Researcher: What surface does this nanobody cover on its target, the SSB domain of single-stranded DNA-binding protein 3 from Clostridium acetobutylicum?

The target is: MNKVVLIGRLTKDPELKFTPGTGTAVASFTLAVDRRFKKEGQQEADFIPIVVWGKQAESTANYMSKGKLMGVSGRIQTRSYDAKDGTRRYVTEIVAEEVQFLE

The starting binder is: EVQLVESGGGVVQPGGSLRLSCAASGFLIRDNSMYWYRQAAGIERELIASIFDNGNTKYADSVKGRFTISRDNSENTMYLQMNSLRAEDTGLYYCVKLIYPPRNLPPSRAVWGQGTLVTVSS

Structure prediction before any mutation:
Amino acid sequence: MNKVVLIGRLTKDPELKFTPGTGTAVASFTLAVDRRFKKEGQQEADFIPIVVWGKQAESTANYMSKGKLMGVSGRIQTRSYDAKDGTRRYVTEIVAEEVQFLE
Amino acid sequence: EVQLVESGGGVVQPGGSLRLSCAASGFLIRDNSMYWYRQAAGIERELIASIFDNGNTKYADSVKGRFTISRDNSENTMYLQMNSLRAEDTGLYYCVKLIYPPRNLPPSRAVWGQGTLVTVSS
Repeated sequence: MNKVVLIGRLTKDPELKFTPGTGTAVASFTLAVDRRFKKEGQQEADFIPIVVWGKQAESTANYMSKGKLMGVSGRIQTRSYDAKDGTRRYVTEIVAEEVQFLE
Repeated sequence: EVQLVESGGGVVQPGGSLRLSCAASGFLIRDNSMYWYRQAAGIERELIASIFDNGNTKYADSVKGRFTISRDNSENTMYLQMNSLRAEDTGLYYCVKLIYPPRNLPPSRAVWGQGTLVTVSS
């Protein structure tokens, strides 16, 4: 079972791209999700990378912008790549299945 | 059949202007999202301007304030007005539309035009 539900605000406008081979739309952005219990000296939100595919990617790019409130449900996906400095980097992102434009 | 044909590219001096056209057939542009991409040599394609099905427009920061996307529904044609052109604007310019299967089956497909070359040089 792999399921995530988030409500948060975009930190910047979504980036819309089309994949090279198939031309599938993909929108990428980061949600700032407020933490329930905030500690002095620690960041007050989590910054969660989100990827939206297909028709919803076009809609997200159309209606959403920096600072707007959005709901996302989907799954966690992990991947890795080798950085220029020779270290392996790990990325965790949310692949959206449903989106709701709340503002 | 969905087809896109770009025109209006050419050679222009820095600071100059060009208007690109994207003639569409096989669908009505008035209710469809459409896009302009560009590709400089050795660089991956960059989305530079979007006009969405509701008429909303968005631009890449690199062209914001200089380029304007628009459409003429009576001629079924999308335009890109490019002002204050710079050397870094040189490249192939493509118009693009996505097609979605009726059952939303992946993959959606992008229909690209053939591209029109813009060269900004002194």

Modeller: It covers a strand bearing target Leu16 and Phe18, the region around Gly23, and a helix bearing Lys55, Glu58, Ala61 and Asn62. Numbering is sequential along each chain, without an antibody scheme. All structures and outcomes here are computed, and only experiments could confirm them.

Researcher: Is binding impaired by F52V/N54Y/A110Q?

Modeller: Yes, predicted binding is severely impaired. In the starting binder, Phe52 rests on target Ala61 and Asn62, Asn54 hydrogen-bonds to Asn62, and Ala110 lies against Gly23. The variant cannot be placed reliably. Valine may leave a gap while tyrosine and glutamine crowd their sites, but these effects cannot be separated.

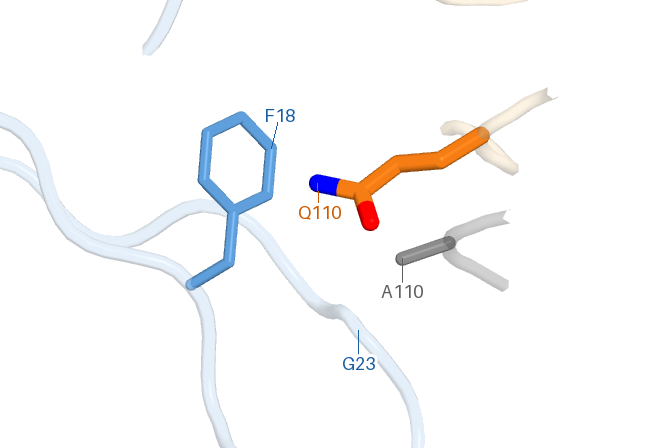
A110Q near target Phe18 and Gly23, with the old side chain gray, the new one orange and target residues blue. Dashes in these pictures mark polar contacts in a single prediction; some don't hold up in repeat predictions, and the text doesn't count them.

Researcher: Is complex formation favoured or disfavoured by T57I/P107Q?

Modeller: Neither; predicted formation is about the same, so the starting design remains the incumbent. Binder position 57 makes no lasting contact either way. In CDR3, Pro107 only grazes target Thr24, whereas glutamine packs against it and forms a hydrogen bond. Binder Trp112 loses contact with target Phe18, perhaps offsetting that gain.

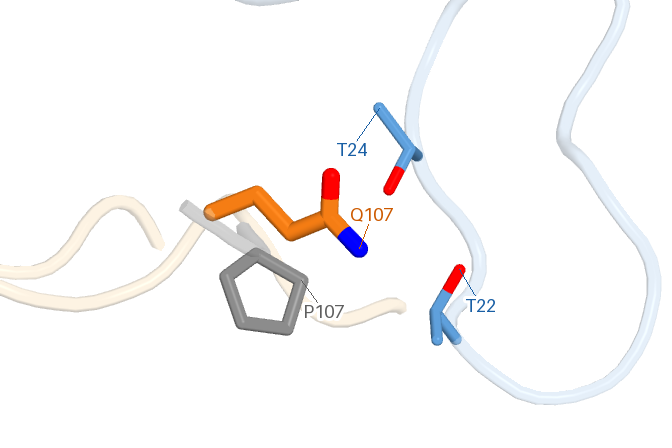
P107Q beside target Thr22 and Thr24.

Researcher: Does Y35H/F52S make this a better binder?

Modeller: No, a far worse one in the prediction. Binder Tyr35 spans target Leu16, Phe18 and Glu58, hydrogen-bonding to the glutamate, while Phe52 covers the helix. No dependable complex emerges, plausibly because the smaller, more polar replacements remove too much packing surface.

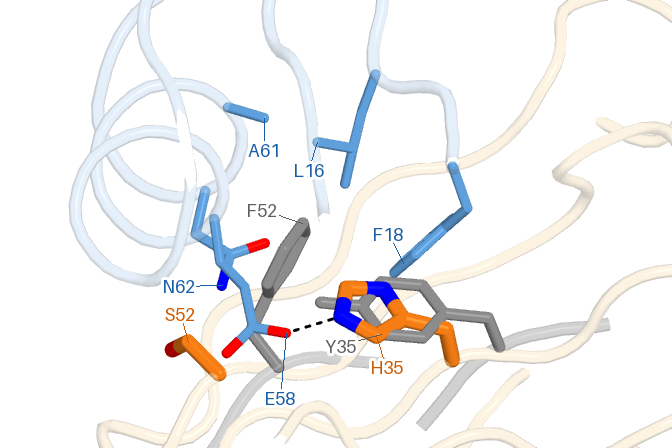
Y35H/F52S with target Leu16, Phe18, Glu58, Ala61 and Asn62.

Researcher: What verdict would you give N56L/P107Y/R109S?

Modeller: Unfavourable; predicted binding goes down. Binder Asn56 hydrogen-bonds to both the backbone and side chain of target Asn62, which leucine's side chain cannot do. Binder Pro107 and Arg109 only skim the target. Losing those bonds is a plausible cause, though the variant's placement is uncertain.

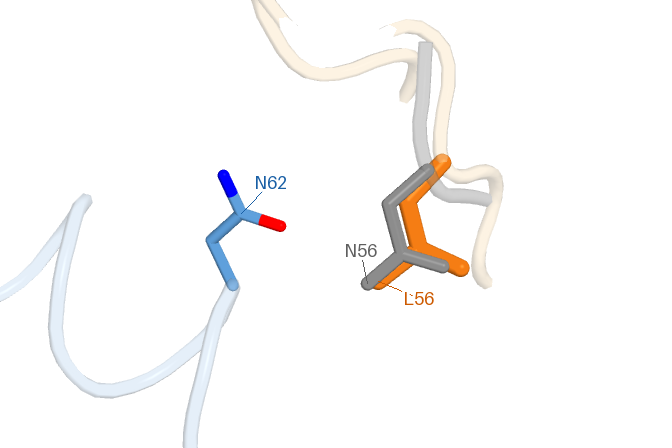
N56L beside target Asn62.

Researcher: Is the L28T/P106R version a better binder than the incumbent?

Modeller: Yes, it is predicted to be slightly better and becomes the incumbent. Neither binder position holds a steady target contact before or after, so the contacts leave this gain unexplained.

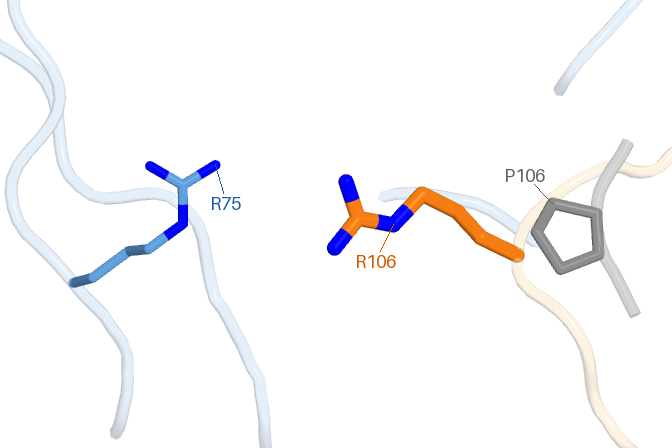
P106R with target Arg75.

Researcher: Does K58F/S108Q/R109L make it a weaker binder?

Modeller: Yes, much weaker by prediction, with no trustworthy bound arrangement. Binder Lys58 donates hydrogen bonds to the backbone of target Ala61 and Met64, which a phenyl ring cannot. Binder Ser108 bonds through its backbone to target Thr24, where a longer side chain may fit poorly, while Arg109 is peripheral. No single substitution can be blamed.

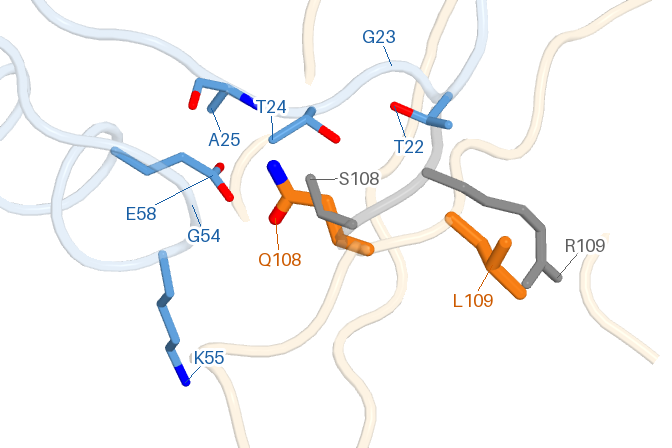
S108Q/R109L with target Thr22 through Ala25, Gly54, Lys55 and Glu58.

Researcher: Is binding impaired by L98Y/Y100E/R109L?

Modeller: Yes, modelled binding is greatly impaired. Binder Leu98 nestles among target Phe18, Ala25 and Glu58, while Tyr100 covers Gly54, Lys55 and Glu58 and hydrogen-bonds to the last. The new contacts are uncertain, but tyrosine may overfill the leucine's space and glutamate may repel target Glu58. The share of R109L is again unknown.

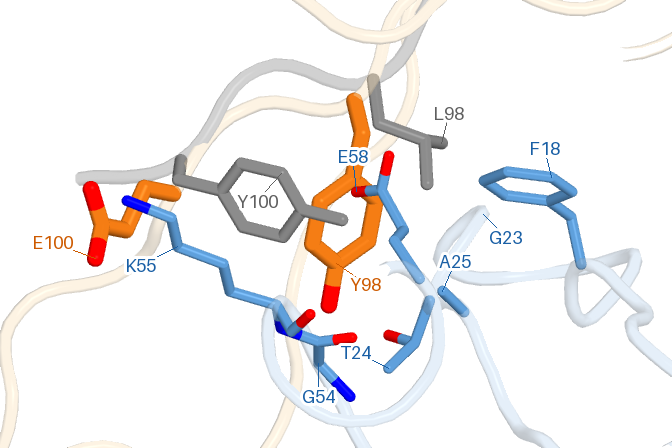
L98Y/Y100E with target residues including Phe18, Ala25, Lys55 and Glu58.

Researcher: Is complex formation favoured or disfavoured by P101N/P107Q?

Modeller: Favoured in the prediction, and both substitutions join the incumbent. Neither new residue holds a target contact, but binder Tyr100 gains a hydrogen bond to the backbone of target Gly54, and binder Leu105 pairs backbone to backbone with target Lys55. Removing the prolines may let CDR3 settle differently, although the earlier round containing P107Q shows no gain.

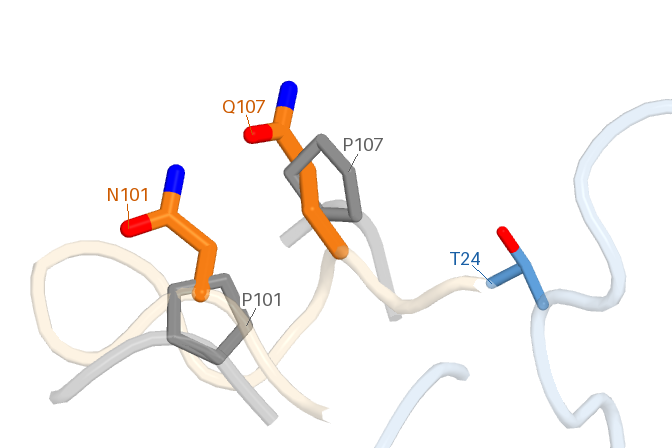
P101N/P107Q with target Thr24.

Researcher: Does T28I/I99E make this a better binder?

Modeller: No, predicted binding is hardly different, and the incumbent stays. Neither binder position engages the target before or after. Binder Tyr100 loses its bond to target Gly54, suggesting that this bond alone is not decisive.

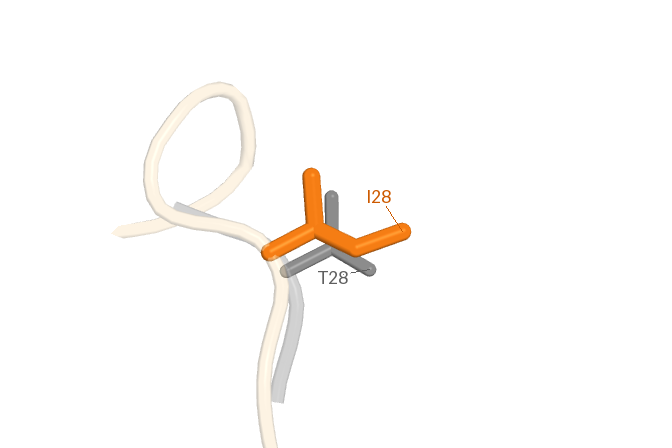
T28I, with no target residue close enough to be drawn.

Researcher: What is your verdict on Q107F/S108E?

Modeller: Unfavourable; computed binding falls sharply. Unlike the glutamine, binder Phe107 lies against target Thr22, Gly23 and Thr24, but Glu108 loses the serine's hydrogen bonds to Gly23 and Thr24. Binder Leu105 also loses its backbone bond. New bonds from binder Asp53 to target Lys55 and Asn62 apparently cannot compensate for the disturbed CDR3.

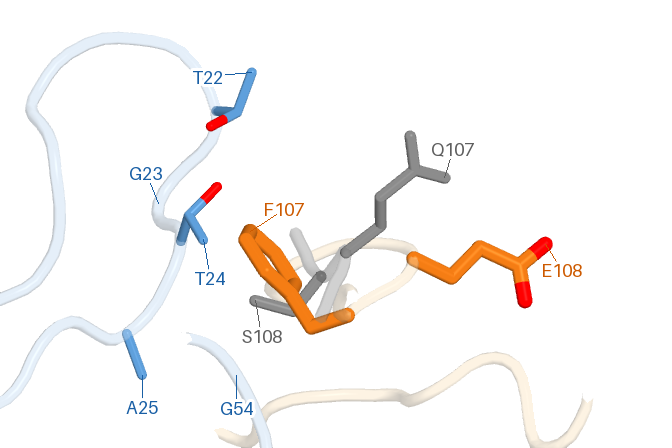
Q107F/S108E with target Thr22 through Ala25 and Gly54.

Researcher: Is the L98N/R109N version better than the incumbent?

Modeller: No, it is expected to be a poorer binder. Binder Asn98 still meets target Phe18 but loses the leucine's contacts with Ala25 and Glu58, while position 109 remains marginal. Binder Tyr37 and Tyr100 lose hydrogen bonds to the target backbone, despite added packing elsewhere. Polar asparagine probably fills this site less well.

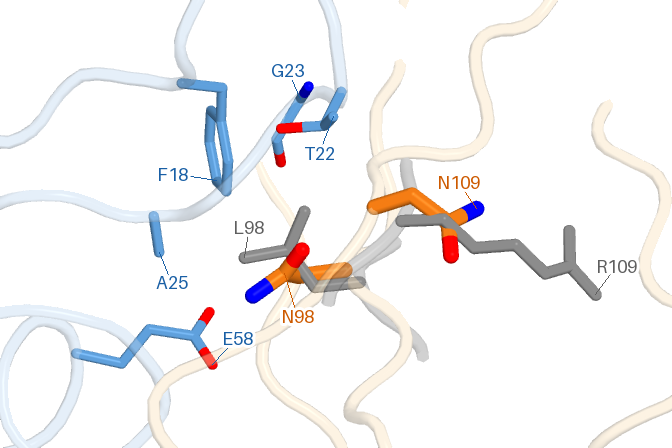
L98N/R109N with target Phe18, Thr22, Gly23, Ala25 and Glu58.

Researcher: Does K58I/R106L/R109T make it a weaker binder?

Modeller: Not weaker, just about equivalent in the prediction, so the incumbent stands. Binder Ile58 gives up the lysine's hydrogen bonds, Leu106 packs against target Trp53 where arginine only brushes it, and Thr109 stays peripheral. Binder Phe52 and Leu105 gain packing, while Tyr100 loses its bond to target Gly54. Nonpolar contact may balance the lost bonds.

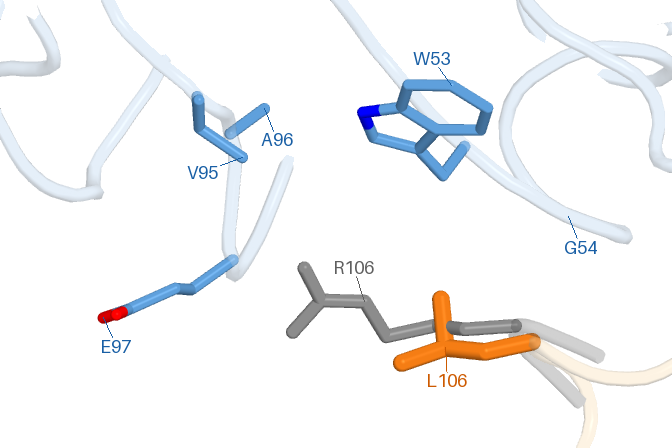
R106L with target Trp53, Gly54, Val95, Ala96 and Glu97.

Researcher: Is binding impaired by Y35Q/Y100H?

Modeller: Yes, heavily, according to the prediction. Binder Gln35 scarcely reaches target Phe18 and Glu58 and loses Leu16. Binder His100 keeps the hydrogen bond to Glu58 but leaves Gly54. Binder Tyr37 loses its bond to Phe18, and Leu47 its contact with Leu16. Although binder Ser33 and Phe52 now reach target Glu58, that seems a poor replacement for the tyrosines' broad coverage.

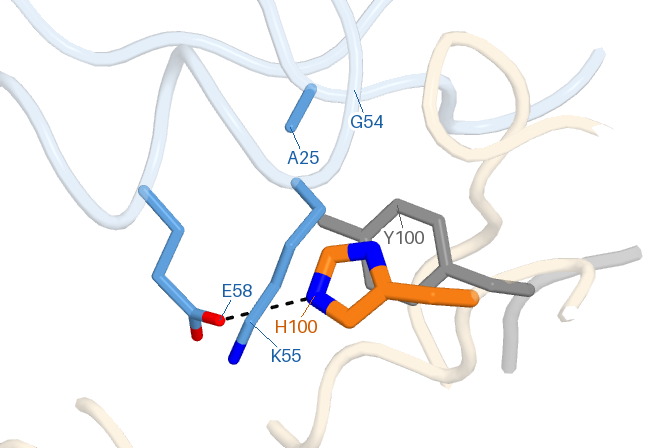
Y100H with target Ala25, Gly54, Lys55 and Glu58.

Researcher: Is complex formation favoured or disfavoured by T28A/N101P/Q107T?

Modeller: Slightly favoured in the prediction, making this the incumbent. Binder positions 28 and 101 still lack steady contacts, and Thr107 just grazes target Thr24. Binder Tyr100 gains a hydrogen bond to the backbone of target Lys55, perhaps through a small loop shift. Proline returns at 101, so its removal appears unnecessary for keeping the earlier gain.

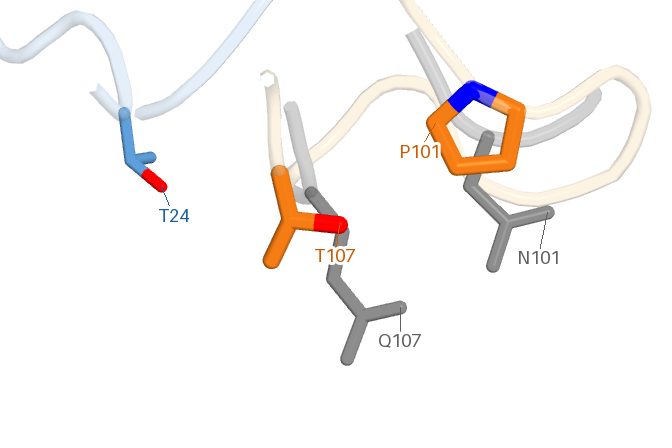
N101P/Q107T with target Thr24.

Researcher: Which design is best overall?

Modeller: This incumbent, carrying L28A/P106R/P107T relative to the start. It is predicted to bind far better than the starting design, with moderate confidence in its interface.

Its sequence is: EVQLVESGGGVVQPGGSLRLSCAASGFAIRDNSMYWYRQAAGIERELIASIFDNGNTKYADSVKGRFTISRDNSENTMYLQMNSLRAEDTGLYYCVKLIYPPRNLRTSRAVWGQGTLVTVSS

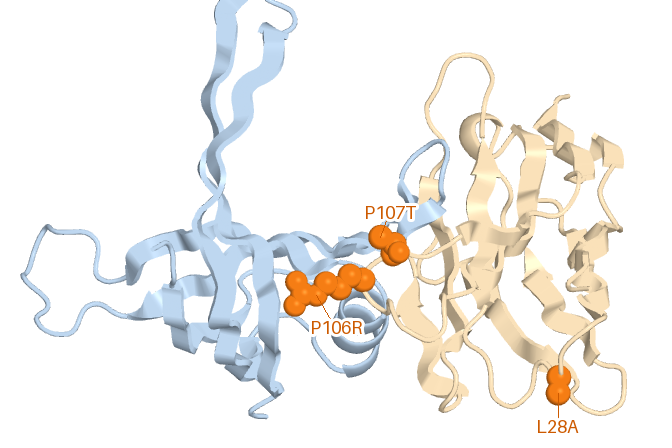
The final complex, with the target pale blue, the binder pale orange and side chains that differ from the start as orange spheres.

Researcher: What does this target want from a binder?

Modeller: The predictions favour aromatic and nonpolar coverage edged with hydrogen bonds. Binder Tyr35, Tyr37, Leu47, Val96 and Leu98 cover the target's Leu16 and Phe18 patch, while the tyrosines at 35 and 100 both pack against and bond to target Glu58. Around target Asn62, the favoured binder residues are an aromatic at 52 and asparagines at 54 and 56. Small Ser108 and Ala110 fit along target Thr22 through Ala25. Binder Lys58 adds bonds but appears replaceable when packing grows elsewhere.

The predicted gains accompany substitutions outside this core, the clearest alongside new hydrogen bonds between CDR3 and the target backbone. Because substitutions come in groups, individual preferences remain inferences, but the predictions favour avoiding smaller replacements for the core aromatics, bulky or polar residues at 98, an acid at 100 and long side chains at 108.